# Antibody Fv variants against a tRNA-binding domain-containing protein

Target sequence: MRVGVVADAQEFPEARRPAYRLWIDFGPLGVKRSSAQITHRYRPADLIGRSVVAVVNFPPKRIGPFVSEVLVLGAWNDAGEVILLHPDAPVAPGSKIG

Starting Fv, with heavy (H:) and light (L:) chains each numbered sequentially: VH: QVQLQESGPGLVKPSETLSLTCTVSGFPVSGGSWHWVRQAPGKGLEWLGVIYGRGVTRYNTPFTSRLTISVDTSKNQFSLKLSSVTAADTAVYYCARVRGGAFDHWGQGTLVTVSS VL: EIVLTQSPDFQSVTPKEKVTITCRASQSVTDDLHWYQQKPDQSPKLLIKHASELASGIPSRFSGSGSGTDFTLTINSLEAEDAATYYCQQDRRRPFTFGQGTKLEIK

Predicted starting complex, target first:
């Protein structure tokens, strides 16, 4: 698992469930794409520049014209909404989760 | 419609600081990925760095000690400062937005000449 | 850093001809490769994103293909207004890098 910084977030109308398309900067590991079902609590503008935690050794999955390469991690609150995980303090993109 | 426009001095003396501002209209700067790219006369394009609307930056390695990119959400602007300039920094400077990894909107560019 | 090498550097072409420009990456960029047109004294204009997706407002005579390390921009029937310099760009890794450019001129 690694920390990344969201470089872009866009609507994903081709997805069967509500999701965003994310481009995530993992520093030395490069930029990777993700489909993330986080539309309940977040808007695309809220995501750009945000640190996230992702599983980066995940097999790529094609969803229409988009390839999802990583799994962005979150927890469900009592309302069933996904809350994104992030480091407590700033760390470099690509940092390992231990 | 998103539009970007560079502004700032066209002439900078060696050893001084090059300072440019990009004014963004039609889109909130807080929600975007904002880049500086330069092109020396007759040369290709060189990426300088990015600022996200939340203030996080990434700089191209040769510029990490001299380059500062900042954002002002109240004015819907982002800015470039490049310190200790030499003649090698003479170029057309572009501000641009990146979406999905591609530069989809560019300013018109501003020539900055470094000369005594 | 990922180096993008374009070929040719320069091409003099006749209108109505098919033009092909190549871009080779020093390592795989998947489909994270984009093409731009730059006319003299103008800013670059996005033509193709993600190797093959035509950008909004771009004529259908432009097309892109490739993935990994080898990419091609095609102008299927050249028009006089297509005289310009063309650049490829990758976003797979920071820093973003551009090819050295391919200048097309009309014979």
């Amino acid at each position: 698992m690694r920390v990344g910084v969201v470089a872009d977030a866009q609507e994903f109308p081709e997805a069967r469930r509500p999701a965003y398309r994310l481009w995530i900067d993992f520093g030395p590991l490069g930029v990777k794409r993700s489909s993330a079902q986080i539309t309940h609590r977040y808007r695309p503008a809220d995501l750009i520049g945000r640190s996230v935690v992702a599983v980066v050794n995940f097999p790529p999955k094609r969803i229409g014209p988009f390839v999802s390469e990583v799994l962005v991690l979150g927890a469900w609150n009592d309302a069933g909404e996904v809350i994104l995980l992030h480091p407590d303090a700033p760390v470099a993109p690509g940092s390992k989760i231990g | 419609q998103v539009q970007l426009q560079e502004s700032g001095p066209g002439l900078v003396k060696p050893s001084e600081t090059l300072s440019l501002t990009c004014t963004v209209s039609g889109f909130p700067v807080s929600g975007g990925s904002w880049h500086w790219v330069r092109q020396a006369p007759g040369k290709g394009l060189e990426w300088l760095g990015v600022i996200y609307g939340r203030g996080v930056t990434r700089y191209n390695t040769p510029f990490t000690s001299r380059l500062t990119i900042s954002v002002d959400t109240s004015k819907n602007q982002f800015s470039l400062k490049l310190s200790s300039v030499t003649a090698a920094d003479t170029a057309v400077y572009y501000c641009a937005r990146v979406r999905g990894g591609a530069f989809d909107h560019w300013g018109q560019g501003t020539l900055v000449t470094v000369s005594s | 850093e990922i180096v993008l090498t374009q070929s040719p550097d320069f091409q003099s072409v006749t209108p109505k001809e098919k033009v092909t420009i190549t871009c080779r990456a020093s390592q795989s960029v998947t489909d994270d490769l984009h093409w731009y047109q730059q006319k003299p004294d103008q800013s670059p204009k996005l033509l193709i994103k993600h190797a093959s997706e035509l950008a909004s407002g771009i004529p259908s005579r432009f097309s892109g293909s490739g993935s990994g390390t080898d990419f091609t921009l095609t102008i299927n029937s050249l028009e006089a207004e297509d005289a310009a310099t063309y650049y490829c760009q990758q976003d797979r890794r920071r820093p973003f890098t551009f090819g050295q450019g391919t200048k097309l001129e009309i014979k």

All structures and binding effects described here are computed, not measured.

## H:Gly32 to Ala and H:Val56 to Pro

Once H:Gly32 becomes Ala and H:Val56 becomes Pro, the predicted interaction is strengthened. H:Pro56 rests against target Val5 and Gly49, which valine only grazes, while H:Ala32 keeps glycine's faint contact with target Ile48. The closer nonpolar fit may explain the gain, though neither swap is tested alone. Both enter the running best.

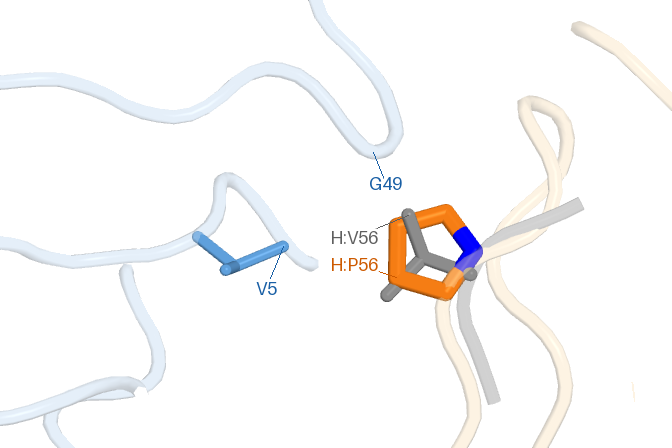
H:Val56 to Pro beside target Val5 and Gly49, with the old side chain gray, the new one orange and target residues blue. These views use one predicted model apiece and draw its polar contacts as dashes; the text counts only contacts that most of the models share.

## H:Ser30 to Thr and H:Gly100 to Leu

Introduce H:Ser30 to Thr with H:Gly100 to Leu and you get a steep decline in predicted binding. H:Thr30, like serine, only brushes the target. H:Leu100 keeps the backbone hydrogen bond to target Asp8 and adds packing against target Gln10 and Trp23. These contacts do not explain the loss; the loop may need glycine's small size or flexibility. Neither swap is kept.

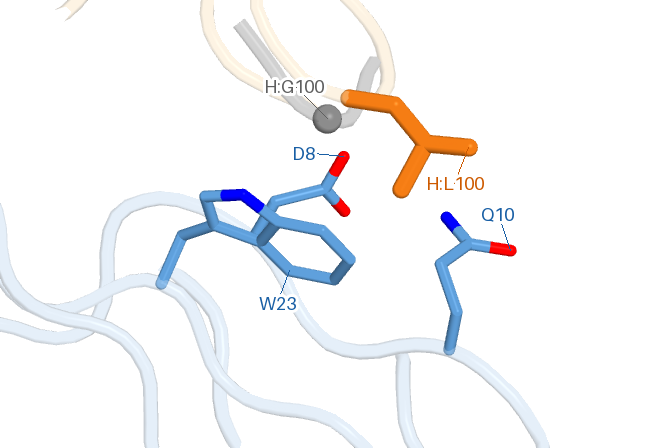
H:Gly100 to Leu beside target Asp8, Gln10 and Trp23.

## H:Tyr52 to Leu, L:Asp91 to Glu and L:Arg94 to Lys

The effect of these three swaps is that predicted binding gets weaker. H:Leu52 loses tyrosine's hydrogen bond to target Asp25 and its packing against target Val5. L:Lys94 gains a salt bridge to that aspartate, and L:Glu91 stays marginal. The losses at H:52 may outweigh the new charge pair, but the effects are not separated. The running best stands.

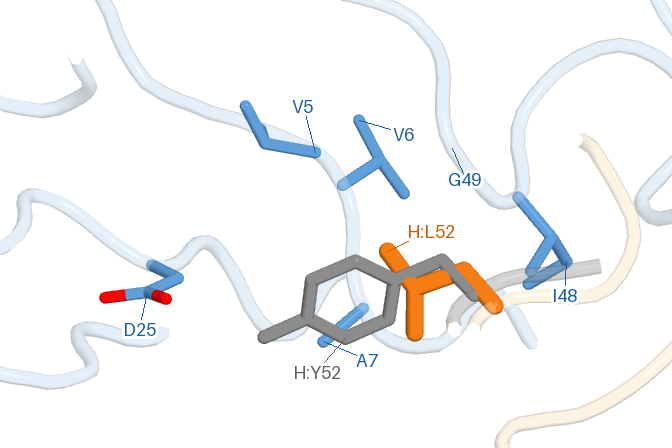
H:Tyr52 to Leu near target Val5, Ala7, Asp25 and Gly49.

## H:Val98 to Ser

Introducing H:Val98 to Ser is predicted to leave binding intact. Neither residue holds a steady contact with the target. Elsewhere, H:Ser33 gains a hydrogen bond to the target Ala7 backbone and H:Tyr52 settles against target Asp25, while H:Arg54 loses its packing against target Ile48 and Gly49. These shifts may cancel, and valine stays.

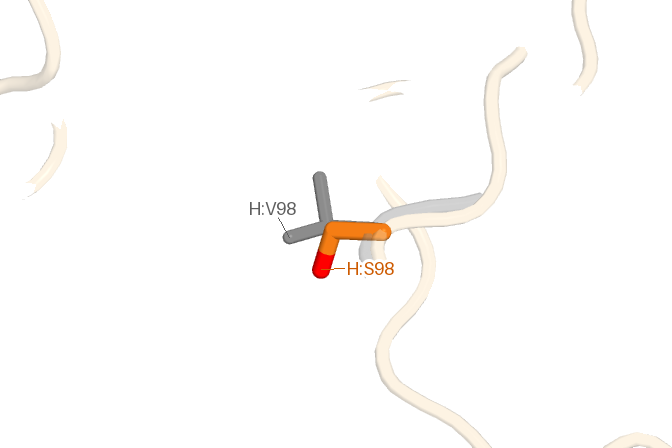
H:Val98 to Ser, with no target residue near enough to draw.

## L:Arg94 to Leu

With L:Arg94 swapped to Leu, the modelled interaction is strengthened. Arginine only skims target Ala7, Asp25 and Val31, and leucine skims Asp25 alone, so direct contacts offer little explanation. H:Tyr52 now packs against that aspartate, suggesting that removing a long, unpaired charged side chain lets nearby residues settle. L:Leu94 joins the running best.

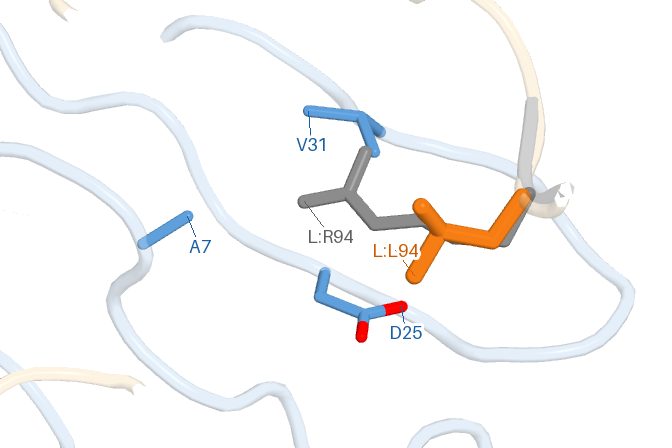
L:Arg94 to Leu near target Ala7, Asp25 and Val31.

## H:Tyr52 to Phe, H:Gly100 to Arg and L:Asp31 to Val

Make these three swaps and predicted binding falls sharply. H:Phe52 lacks the hydroxyl that bonds to target Asp25, and L:Val31 gives up a salt bridge with target Arg33. H:Arg100 reaches target Gln10 and Trp23 but brings positive charge close to target Arg21. Any of these could contribute, and none is carried forward.

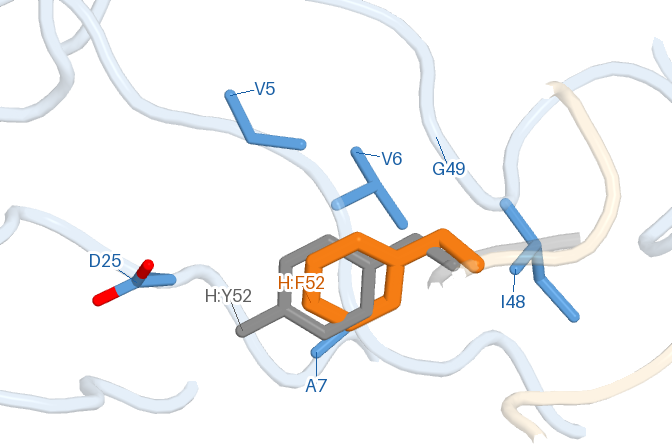
H:Tyr52 to Phe near target Val5, Ala7 and Asp25.

## H:Gly55 to Glu and L:Arg92 to Tyr

The effect of H:Gly55 to Glu with L:Arg92 to Tyr is that computed binding gets much weaker. L:Tyr92 retains the backbone pairing with target Val31 but loses arginine's additional hydrogen bond to that backbone and its salt bridge with target Glu69. Neighboring L:Arg93 also loses its bond to target Pro28. Since H:Glu55 makes no lasting contact, removing L:Arg92 is the likelier cause. Both swaps are dropped.

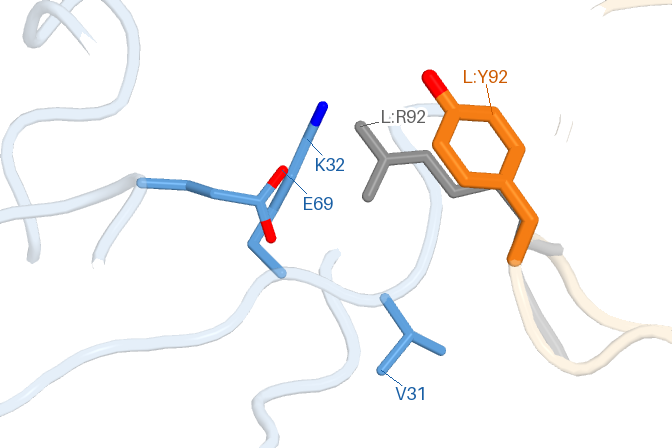
L:Arg92 to Tyr beside target Val31, Lys32 and Glu69.

## H:Gly31 to Trp

Introducing H:Gly31 to Trp leaves computed binding about the same. Glycine lightly touches target Ala45 and Ile48, whereas the indole lies against target Pro44 and Ala45. Covering this patch apparently adds little, and glycine remains.

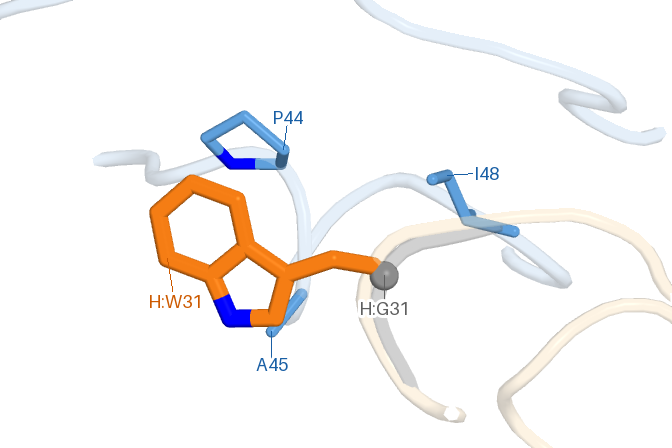
H:Gly31 to Trp beside target Pro44, Ala45 and Ile48.

## L:Asp31 to Tyr, L:Asp91 to Ser and L:Arg93 to Tyr

Once these three swaps are made, the predicted interaction grows stronger. L:Tyr31 replaces the salt bridge to target Arg33 with a hydrogen bond and packing, and also lies against target Val67 and bonds to its backbone. L:Tyr93 trades a hydrogen bond to the target Pro28 backbone for packing against target Leu29 and Gly30. L:Ser91 only grazes target Val31. Broader aromatic contact plausibly helps, but the credit belongs to the set, which enters the running best.

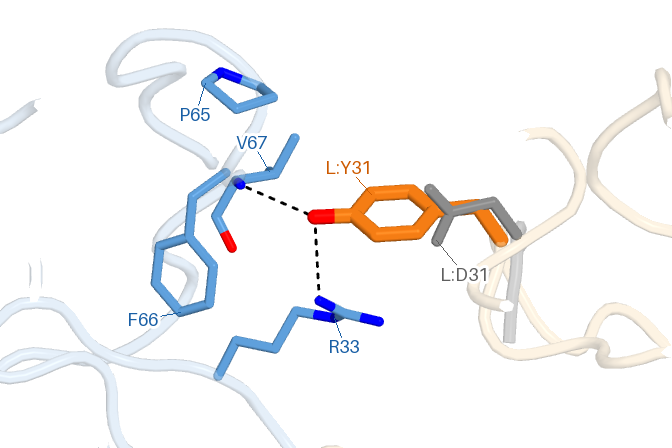
L:Asp31 to Tyr near target Arg33, Pro65, Phe66 and Val67.

## H:Gly55 to Thr and L:Tyr93 to Trp

Introduce H:Gly55 to Thr with L:Tyr93 to Trp and you get no real shift in predicted binding. L:Trp93 covers target Leu29 and Gly30 just as tyrosine does, and H:Thr55 has no stable contact. The larger ring finds no new partner, and neither swap is kept.

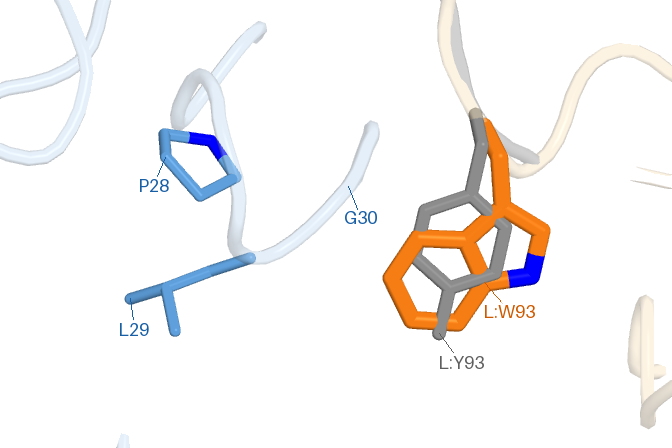
L:Tyr93 to Trp beside target Pro28, Leu29 and Gly30.

## H:Tyr52 to Arg

The expected effect of H:Tyr52 to Arg is that binding gets neither stronger nor weaker. Arginine turns the hydrogen bond with target Asp25 into a salt bridge, keeps target Ala7 and exchanges target Val5 for Gly49. H:Ser33 also gains a bond to the target Ala7 backbone. The trade appears even, and tyrosine stays.

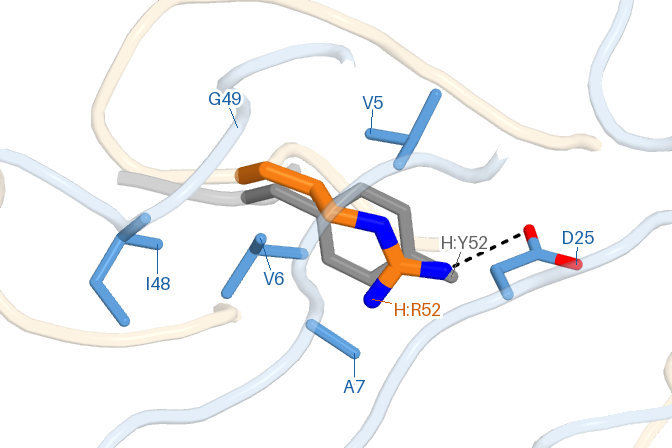
H:Tyr52 to Arg near target Val5, Ala7, Asp25 and Gly49.

## L:His50 to Tyr

Introducing L:His50 to Tyr is expected to leave binding intact. Either ring makes only glancing contact with target Trp23, so little seems at stake here. The running best is unchanged.

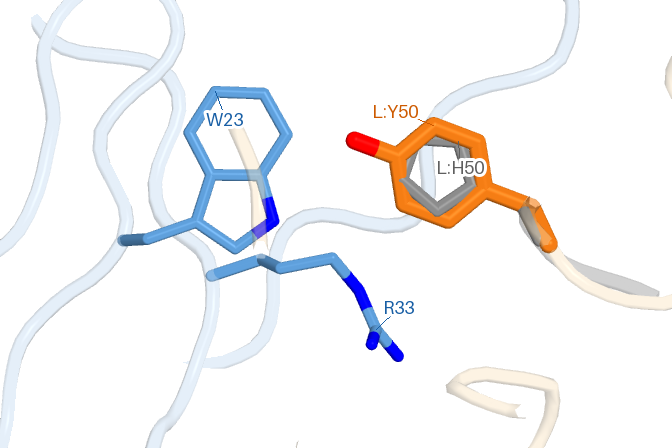
L:His50 to Tyr near target Trp23 and Arg33.

## H:Ser30 to Tyr and H:Tyr52 to Phe

Once H:Ser30 becomes Tyr and H:Tyr52 becomes Phe, the modelled interaction is preserved. H:Tyr30 gains packing against target Ala45, while H:Phe52 keeps target Ala7 but loses Val5 and Asp25. Either the hydroxyl's bond is dispensable or the new packing compensates. This suggests that phenylalanine alone does not explain the sharp fall in the earlier variant containing it. Neither swap is retained.

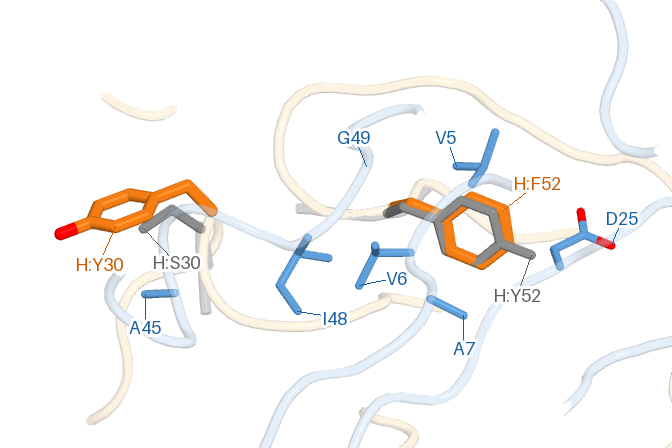
H:Tyr52 to Phe and H:Ser30 to Tyr near target Val5, Ala7, Asp25 and Ala45.

## L:Tyr31 to Ile

Swap L:Tyr31 to Ile and predicted binding holds level. Isoleucine still leans on target Arg33 but loses both hydrogen bonds and the contact with target Val67. Packing against the arginine may therefore matter more than those bonds. Tyrosine remains in the running best.

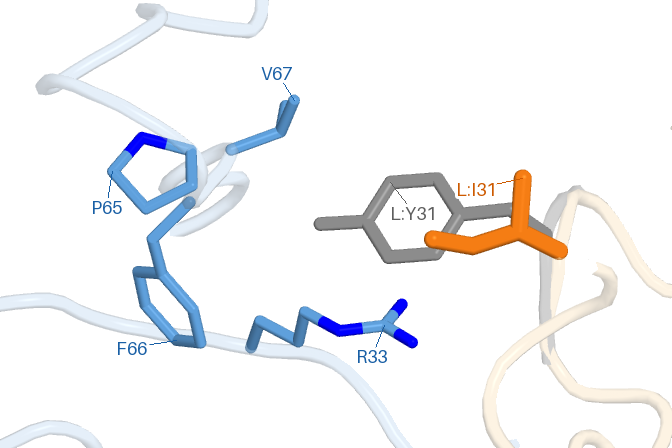
L:Tyr31 to Ile near target Arg33 and Val67.

## H:Gly31 to Tyr

The expected effect of H:Gly31 to Tyr is neither a gain nor a loss in binding. Like tryptophan, tyrosine covers target Pro44 and Ala45, again suggesting that this patch accepts a ring without rewarding it. Glycine stays.

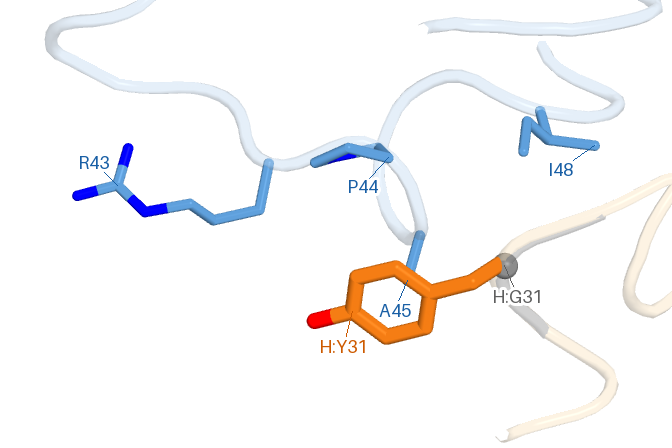
H:Gly31 to Tyr near target Arg43, Pro44, Ala45 and Ile48.

## H:Ser30 to Val, H:Arg58 to Lys and L:Tyr93 to His

Introducing these three swaps leaves predicted binding much as it is. H:Lys58 preserves the salt bridge with target Asp25, so either positive side chain seems to serve. L:His93 keeps contact with target Gly30 but loses Leu29, and H:Val30 remains peripheral. None is carried forward.

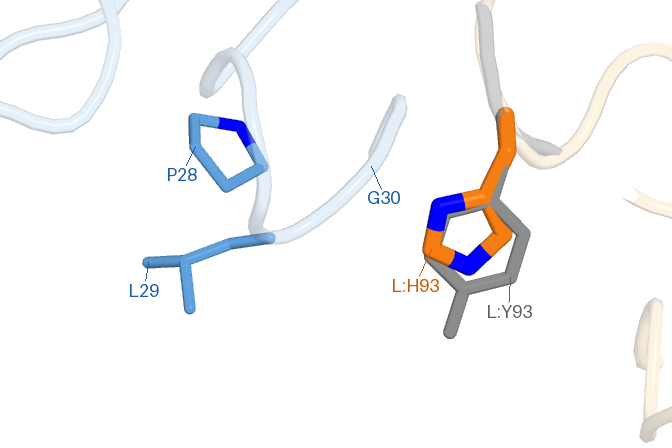
L:Tyr93 to His beside target Pro28, Leu29 and Gly30.

## H:Gly100 to His

Once H:Gly100 becomes His, the predicted interaction is undermined. Histidine keeps the backbone bond to target Asp8, adds a second bond to it and presses against target Gln10 and Trp23. However, H:Arg99 loses its packing against target Gln10, and L:Tyr31 loses its hold on target Val67. Bulk here may distort the loop or shift the Fv, an inference that also fits the leucine and arginine variants. Glycine is kept.

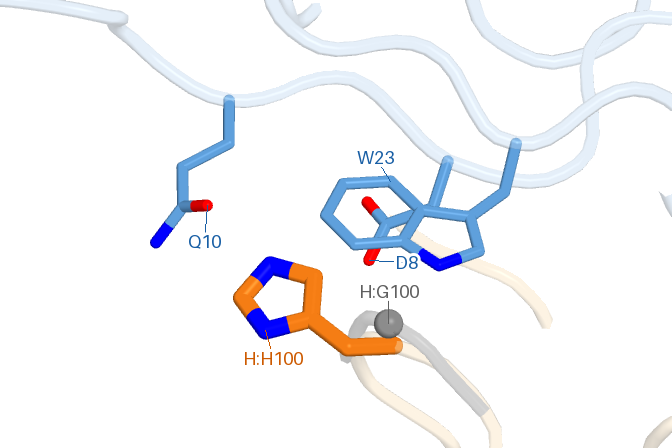
H:Gly100 to His beside target Asp8, Gln10 and Trp23.

## The resulting design

The best design overall carries H:Gly32 to Ala, H:Val56 to Pro, L:Asp31 to Tyr, L:Asp91 to Ser, L:Arg93 to Tyr and L:Arg94 to Leu. Its predicted binding is far better than that of the starting Fv, and its interface is modelled with confidence.

Final sequence: VH: QVQLQESGPGLVKPSETLSLTCTVSGFPVSGASWHWVRQAPGKGLEWLGVIYGRGPTRYNTPFTSRLTISVDTSKNQFSLKLSSVTAADTAVYYCARVRGGAFDHWGQGTLVTVSS VL: EIVLTQSPDFQSVTPKEKVTITCRASQSVTYDLHWYQQKPDQSPKLLIKHASELASGIPSRFSGSGSGTDFTLTINSLEAEDAATYYCQQSRYLPFTFGQGTKLEIK

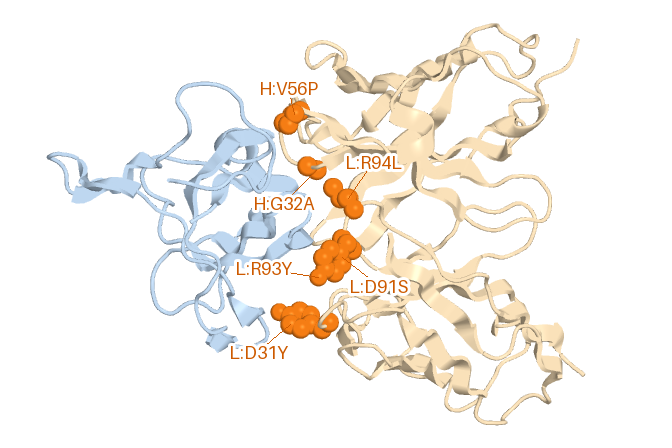
The final complex, with the target pale blue, the binder pale orange and side chains that differ from the start as orange spheres.

## What this target wants from a binder

The predictions favor keeping a framework of charge pairs: H:Arg99 with target Asp8, arginine or lysine at H:58 with target Asp25, L:Asp32 with target Arg33, and L:Arg92 with target Glu69. L:Arg92 also grips the target Val31 backbone. H:Arg99 and L:Asp32 are never varied, so their importance rests on modelled contacts alone.

Around these, the favored designs place proline at H:56 against target Val5 and Gly49, tyrosine or isoleucine at L:31 against target Arg33, and a ring at L:93 over target Gly30. Tyrosine or arginine at H:52 spans target Ala7 and Asp25, and leucine is preferred to arginine at L:94.

The clearest thing to avoid is bulk at H:100, where every variant replacing glycine is predicted to bind worse despite added contacts. Replacing L:Arg92 or putting leucine at H:52 also looks risky, though both are tested only alongside other swaps. Extra rings over target Pro44 and Ala45 bring no predicted gain.